# Side-chain substitutions in a minibinder against a bacterial thiamine-binding protein domain

Target, a bacterial thiamine-binding protein domain-containing protein: MAIMQLNIIPLGTQTPSVGQYVAEVQEVLRREGVPHELTDMGTIIEGEPQALFALAARLHGLPFSGGVQRVVTQLVLDERRDKDVTLGDKTAAVQARLA

Starting binder, 93 residues: GYEEVARELAGMNSNQKAILLFQIFARIKREGDPEAMRELREFIRSQRLSFGSLASQARKMLKILRADGDSDPEEVDAQEEFARLMEELYREQ

Computed backbone of the complex, before any changes:
Amino acid sequence: MAIMQLNIIPLGTQTPSVGQYVAEVQEVLRREGVPHELTDMGTIIEGEPQALFALAARLHGLPFSGGVQRVVTQLVLDERRDKDVTLGDKTAAVQARLA
Amino acid sequence: GYEEVARELAGMNSNQKAILLFQIFARIKREGDPEAMRELREFIRSQRLSFGSLASQARKMLKILRADGDSDPEEVDAQEEFARLMEELYREQ
Repeated sequence: MAIMQLNIIPLGTQTPSVGQYVAEVQEVLRREGVPHELTDMGTIIEGEPQALFALAARLHGLPFSGGVQRVVTQLVLDERRDKDVTLGDKTAAVQARLA
Repeated sequence: GYEEVARELAGMNSNQKAILLFQIFARIKREGDPEAMRELREFIRSQRLSFGSLASQARKMLKILRADGDSDPEEVDAQEEFARLMEELYREQ
């Protein structure tokens, strides 16, 4: 199991509404039952590493549907196999690494 | 007004707020409308935002843009100016 902190950043001075892709990201996570928490520094998502990378790739693509031409996505994936982890256990550690 | 923007901001974290506000800032800067820019500054000031977090995000984006030799110079300039505005507002708190 792993924790991923994800921040999707559409670039450009003429890009469409941020609110639309933000809502689409939240709906994907909700519909697929993905454990997640919206934090001030990004979205924290729990899952298997390969599933998290695949999810990040899908979510990265969402702003392009709204006419965005360039997206920078910041991702920190923390996989730990030496003990079990939960979303609450990792939020502080991920935030500290990104500060 | 900015009533729709205020509603959108309520559901966003600081990173998302910085992106939205930068897009609006960059559009108004490109249009060259000083009164619209003044109105935007007053709206942002009124929103009780975490200006330190917004400034930090804006500076991170500026670093990304500057690392890419093909970034649009207008976007780089706008992002730097936006970061300076967020820092100014932070100092006023």

The target site comprised strand residues including Asn7, Ile9 and Val72, a loop from Leu11 to Thr15, a helix carrying Val18 and Val22, and a turn at Asp40 and Met41. The binder met it mainly through helix 2 and the preceding loop, with further contacts from helices 4 and 5. All structures and binding effects here were predicted, and none was measured. Each design was built on the best so far, the incumbent, and compared with it.

## Design 1

Arginine went in place of binder Lys60, which only grazed target Met41. The design ranked worse. It could not be placed reliably on the target, and so marginal an original contact did not explain why.

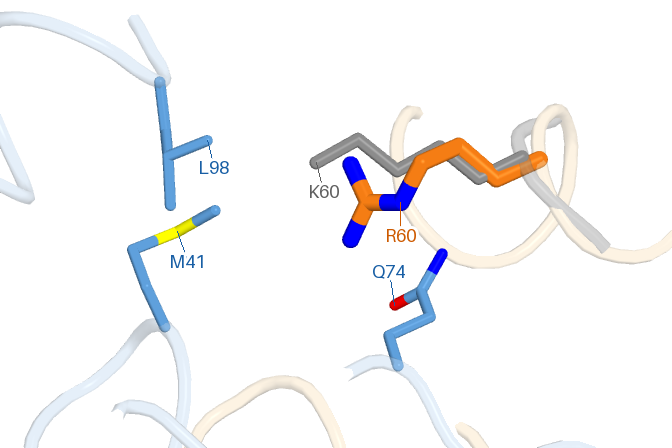
Arginine in place of Lys60 near target Met41 and Gln74, with the old side chain gray, the new one orange and target residues blue. Dashes in these pictures mark polar contacts in a single prediction; the text goes by what most predictions agree on, which may be fewer bonds.

## Design 2

This binder had tyrosine in place of Asn15, histidine in place of both Leu20 and Ser53, and asparagine in place of Ser71. Asn15 had touched target Asn7 and Met41, hydrogen-bonding to the latter's backbone. Leu20 had rested on target Val18, while Ser53 and Ser71 had brushed target Asp40 and Arg70, respectively.

Computed binding went up, and this became the incumbent. Tyr15 lost the hydrogen bond but lay against target Asn7, Asp40 and Met41, while His20 only skimmed the target helix. His53 met target Met41, and Asn71 hydrogen-bonded to target Arg70. Binder Gln23 also gained backbone hydrogen bonds to the target loop. Longer reach may have helped, but no single substitution could be credited.

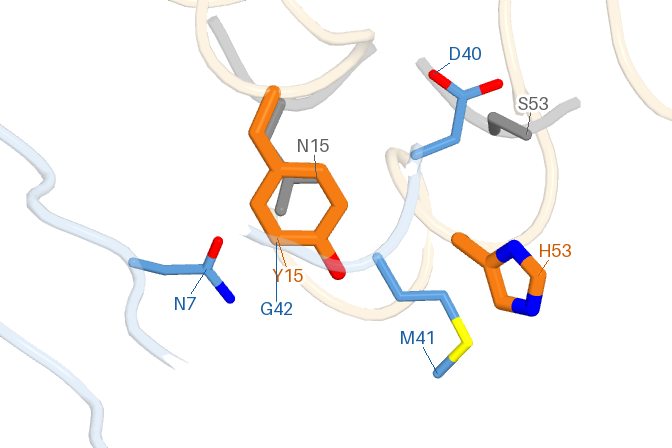
Tyrosine in place of Asn15 and histidine in place of Ser53, beside target Asn7, Asp40 and Met41.

## Design 3

Glutamate was put in place of binder Asn71, the hydrogen-bond partner of target Arg70. The result ranked lower, with no dependable bound structure. An acid beside arginine looks attractive, but binder Asp68 had been paired with that arginine from the start, so a second negative charge may have been unwelcome.

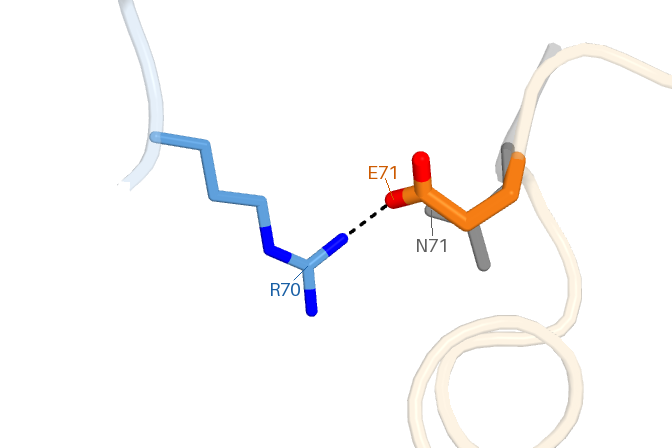
Glutamate in place of Asn71, with target Arg70.

## Design 4

Glutamine in place of binder Ala26 enlarged a side chain that sat against target Thr13. The modelled interaction got weaker. Gln26 still touched Thr13, but binder Phe22 lost that contact, and binder Gln23 lost its hydrogen bonds to the backbone of target Gly12 and Thr15. The extra bulk probably disturbed the loop's fit against helix 2.

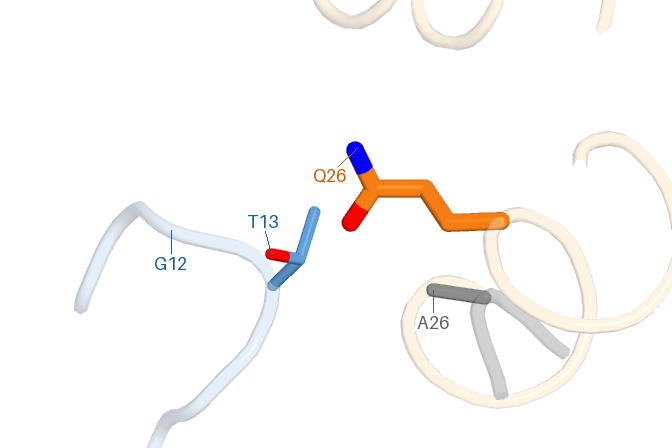
Glutamine in place of Ala26, next to target Gly12 and Thr13.

## Design 5

Methionine went in place of binder Leu9, a helix 1 residue without lasting target contact. The substitution was predicted to stabilize the complex and was carried forward. Met9 made no steady contact either. Nearby, binder Asn13 gained a contact with target Asp40 while binder Ser14 lost one, which left the improvement without a clear explanation.

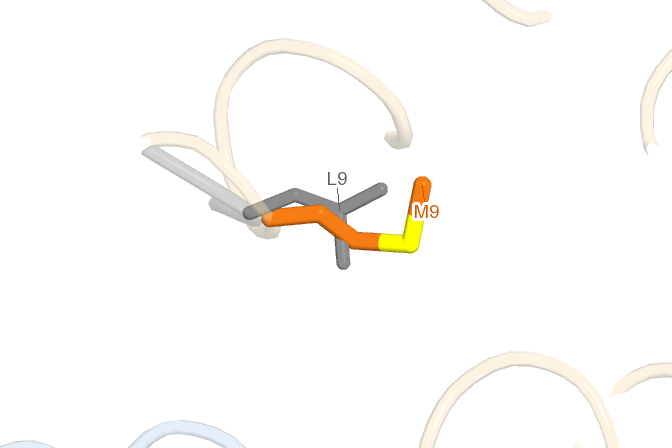
Methionine in place of Leu9, with no target residue close enough to be drawn.

## Design 6

Asparagine was tried in place of binder Gln23, which hydrogen-bonded to the backbone of target Gly12, Gln14 and Thr15, and to the Thr15 side chain. Computed binding fell sharply, and the binder's placement became uncertain. Asparagine has the same amide on a chain one carbon shorter, so it probably could not reach the same partners.

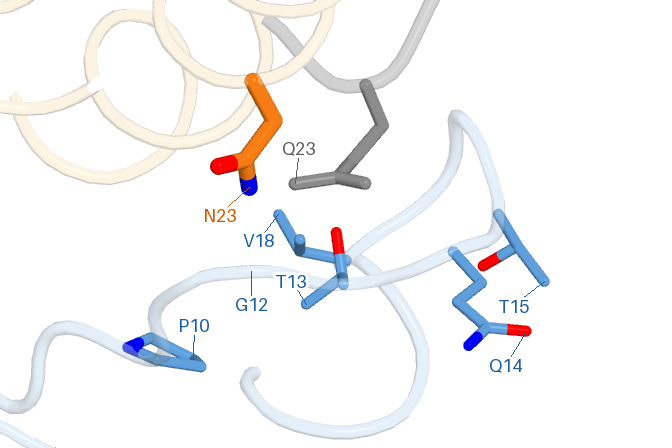
Asparagine in place of Gln23, facing the target loop from Gly12 to Thr15.

## Design 7

This design had leucine in place of binder Gln16, which lay against target Val22. It ranked far worse and gave no trustworthy complex. Leucine would seem a natural neighbor for valine, and the contacts did not account for the loss, though its branched shape may have fitted poorly.

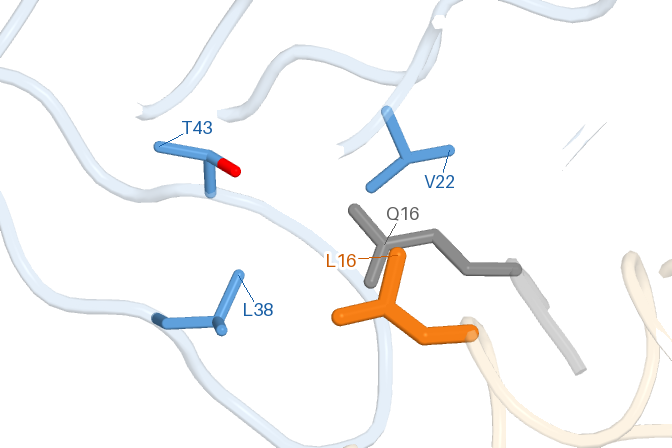
Leucine in place of Gln16, near target Val22, Leu38 and Thr43.

## Design 8

Phenylalanine went in place of binder Asn13, a loop residue that touched target Leu38 and Asp40 and hydrogen-bonded to the backbone of target Thr39. The substitution was predicted to destabilize the complex severely. No convincing binding arrangement emerged. The ring could not supply that hydrogen bond and was probably too bulky so close to the strand.

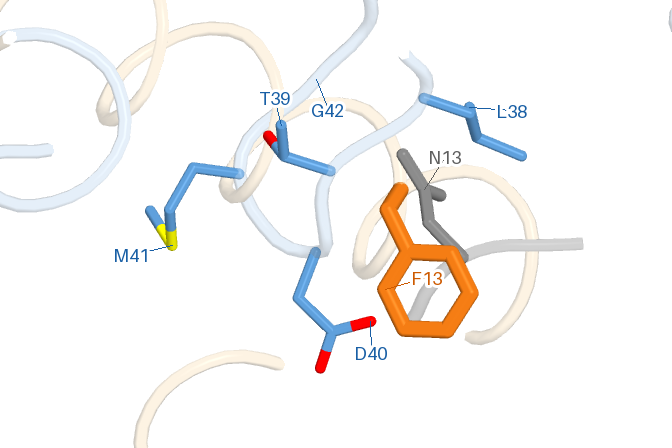
Phenylalanine in place of Asn13, with the variant laid onto the earlier design's pose beside target Leu38, Thr39 and Asp40.

## Design 9

Valine in place of binder Ile19 shortened a side chain nestled among target Ile9, Pro10 and Val18. Computed binding was essentially unchanged, and the incumbent stayed. Val19 lost Ile9 but kept Pro10 and Val18, suggesting that a smaller branched hydrocarbon covered enough of this nonpolar patch.

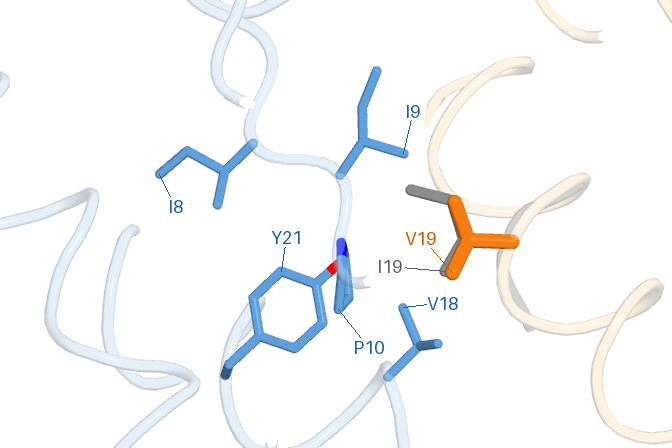
Valine in place of Ile19, among target Ile9, Pro10 and Val18.

## Design 10

The binder received histidine in place of Phe22, glutamate in place of Gln23, methionine in place of Glu75 and valine in place of Ala78. All had touched target Thr13, Ala78 only lightly, and Gln23 and Glu75 had hydrogen-bonded to that loop's backbone.

The design ranked far lower and could not be positioned with confidence. Glutamate lacks glutamine's hydrogen-bond donor, and methionine cannot reproduce a carboxylate's bonding. Either could have loosened the hold on the loop, but the effects were inseparable.

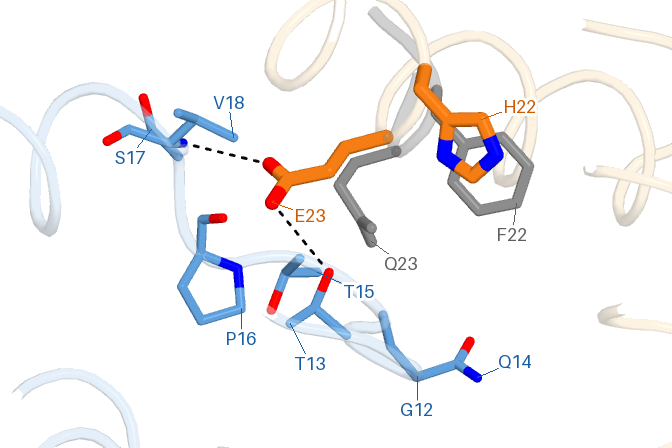
Glutamate in place of Gln23 and histidine in place of Phe22, along target Gly12 to Val18.

## Design 11

Isoleucine was put in place of binder Met61, which touched target Ile9 and Val72 from helix 4. The modelled interaction got stronger, making this the incumbent. Ile61 kept those contacts and added target Leu11. A stiffer, branched side chain probably filled this hydrophobic cluster more snugly.

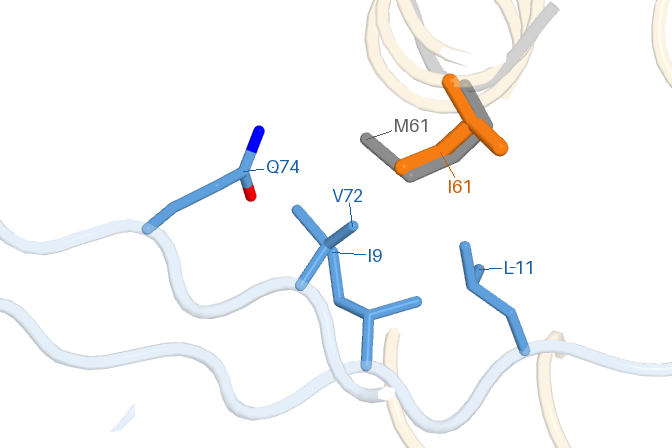
Isoleucine in place of Met61, against target Ile9, Leu11 and Val72.

## Design 12

Here the binder had histidine in place of Tyr15, methionine in place of Gln23, glutamate in place of Gln57 and glutamine in place of Glu75. Tyr15 had touched target Asn7, and Gln57 target Ile9. Gln23 and Glu75 had hydrogen-bonded to the target loop around Gly12.

Computed binding went down steeply. His15 reached target Ile9 as well as Asn7, and Glu57 hydrogen-bonded to target Gln74. Met23 and Gln75 still touched the loop but no longer hydrogen-bonded to it. Those losses plausibly outweighed the gains, though no substitution was isolated.

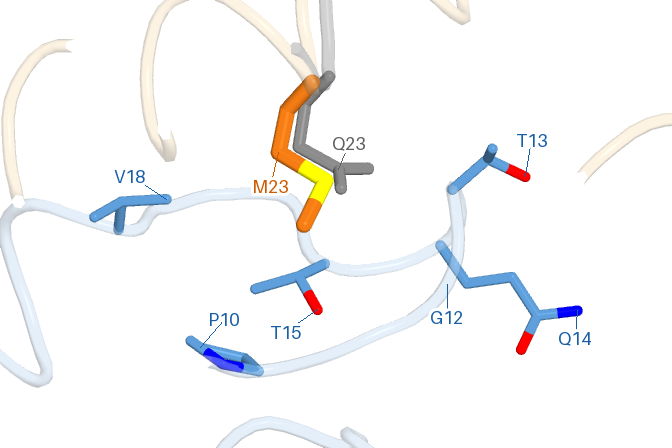
Methionine in place of Gln23, beside target Gly12, Thr13 and Thr15.

## Design 13

This binder carried glutamate in place of Gln16, leucine in place of His20, serine in place of His53 and methionine in place of Gln79. Gln16 and His20 had touched target Val22 and Val18, respectively. His53 had grazed target Met41, and Gln79 had no steady partner.

The combination ranked far worse. Positions 16, 20 and 53 kept their partners, and Met79 brushed target Leu11. Binder Tyr15 gained a backbone hydrogen bond to target Ile8, but binder Asn13, Ile19 and Phe22 lost touch with target Leu38, Ile9 and Thr13, respectively. A charge beside Val22 may have been costly, although the cause remained unresolved.

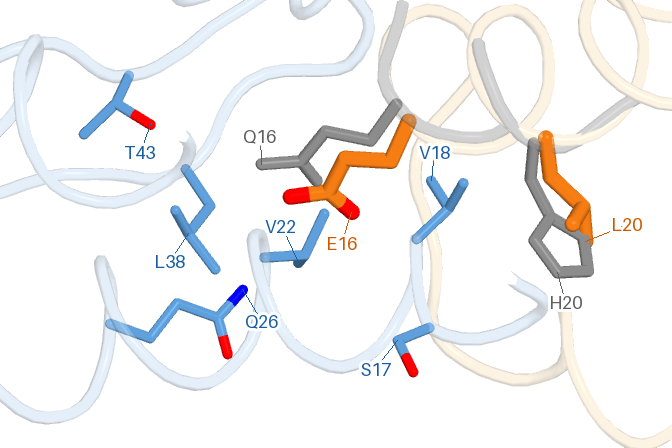
Glutamate in place of Gln16 and leucine in place of His20, near target Val18 and Val22.

## Design 14

Leucine went in place of binder Tyr15, which lay against target Asn7. Computed binding rose greatly, and the design became the incumbent. Leu15 touched both Asn7 and target Ile9. Binder His53 gained a hydrogen bond to the backbone of target Asp40, and binder Gln57 traded its Ile9 contact for a hydrogen bond to target Gln74. A compact, nonpolar side chain probably suited this spot and let helix 4 settle.

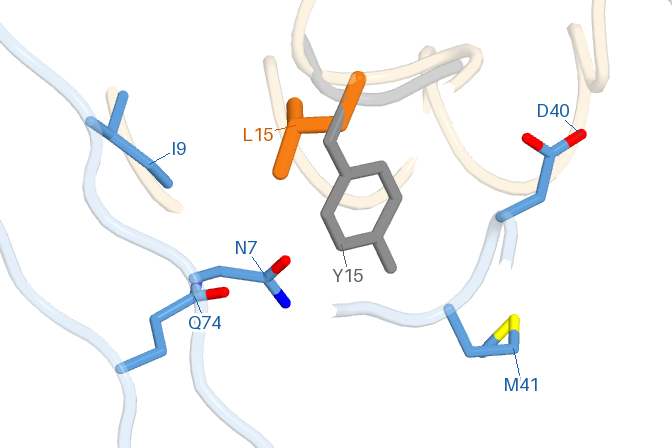
Leucine in place of Tyr15, with target Asn7, Ile9 and Met41.

## Design 15

Valine was tried in place of binder Ser14, which hydrogen-bonded to target Asp40 through both its backbone and its hydroxyl. The modelled interaction weakened. The backbone bond survived, but the hydroxyl's was gone, as was one from binder Ser50 to Asp40. The carboxylate was probably left short of polar partners.

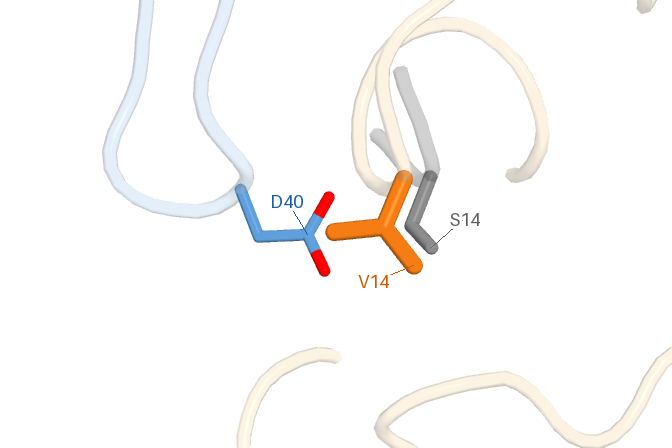
Valine in place of Ser14, beside target Asp40.

## Design 16

The binder substitutions were glutamate in place of Asn13, aspartate in place of Phe22, lysine in place of Arg30 and glutamine in place of Glu75. Asn13 and Glu75 had hydrogen-bonded to the backbone of target Thr39 and Gly12, respectively. Phe22 had touched target Thr13, and Arg30 target Gln14.

Together they were predicted to destabilize the complex greatly, and no reliable structure resulted. Glu13 may have been repelled by target Asp40, and Asp22 put a charge where a ring had been, but neither could be singled out.

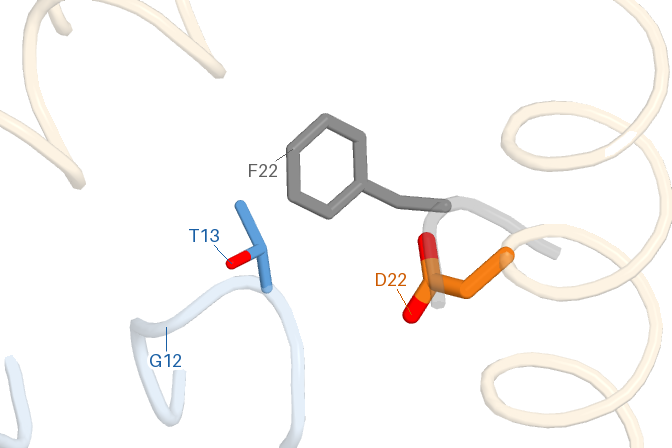
Aspartate in place of Phe22, with the variant laid onto the earlier design's pose near target Gly12 and Thr13.

## Design 17

This binder had glutamine in place of Phe22, phenylalanine in place of both Arg30 and Lys60, and aspartate in place of Glu75. Phe22, Arg30 and Glu75 had lined the target loop from Gly12 to Gln14, while Lys60 had skimmed target Gln74.

It ranked far lower, with its position on the target in doubt. The shorter Asp75 may have fallen short of the target's Gly12 backbone, though the other substitutions could equally have contributed.

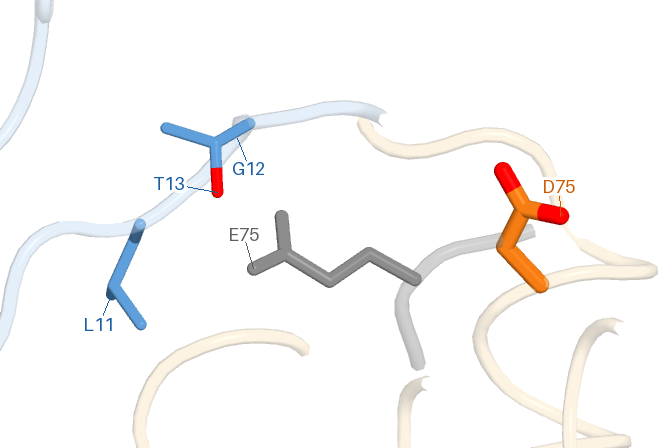
Aspartate in place of Glu75, near target Leu11, Gly12 and Thr13.

## Design 18

The binder took methionine in place of Gln16, asparagine in place of both Gln23 and Gln57, and threonine in place of Arg30. Gln16 and Arg30 had touched target Val22 and Gln14, respectively. Gln23 had hydrogen-bonded to the target loop, and Gln57 to target Gln74.

Computed binding dropped heavily, and the complex could not be modelled convincingly. Asn23 had done comparable harm alone in design 6, so it may have sufficed here.

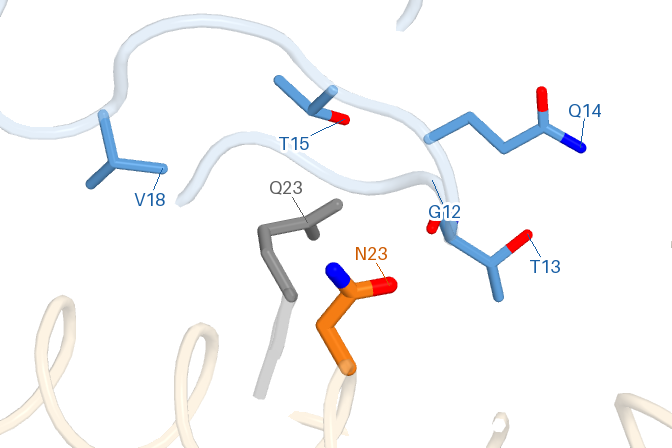
Asparagine in place of Gln23, with the variant laid onto the earlier design's pose beside target Gly12 to Thr15.

## What this target wants from a binder

Design 14 was the best overall, ranking far better than the start with a confidently predicted interface. It carried Met9, Leu15, His20, His53, Ile61 and Asn71.

Final binder: GYEEVAREMAGMNSLQKAIHLFQIFARIKREGDPEAMRELREFIRSQRLSFGHLASQARKILKILRADGDNDPEEVDAQEEFARLMEELYREQ

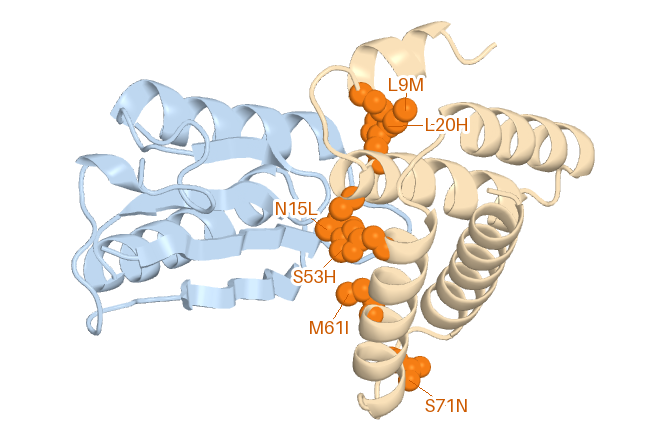
The whole final complex, with the target pale blue, the binder pale orange and side chains differing from the start as orange spheres.

The predictions favored a hydrophobic center flanked by well-placed hydrogen bonds. Around target Ile9, they preferred branched, nonpolar binder side chains: leucine at 15, isoleucine at 61, and isoleucine or valine at 19.

At the target's Gly12 to Thr15 loop, they favored a full-length glutamine at binder position 23 and a small residue at 26. Binder Phe22, Arg30 and Glu75 also lined this loop, but were changed only in combinations, leaving their individual importance uncertain. Near target Thr39 and Asp40, small polar binder residues did best, with asparagine at 13 and serine at 14.

The computed results argued against shortening binder Gln23, enlarging Ala26, or making Asn13, Ser14 or Gln16 hydrophobic. They also disfavored arginine at binder position 60 and glutamate at 71, where the partners preferred for target Arg70 were a neutral Asn71 alongside the binder's existing Asp68.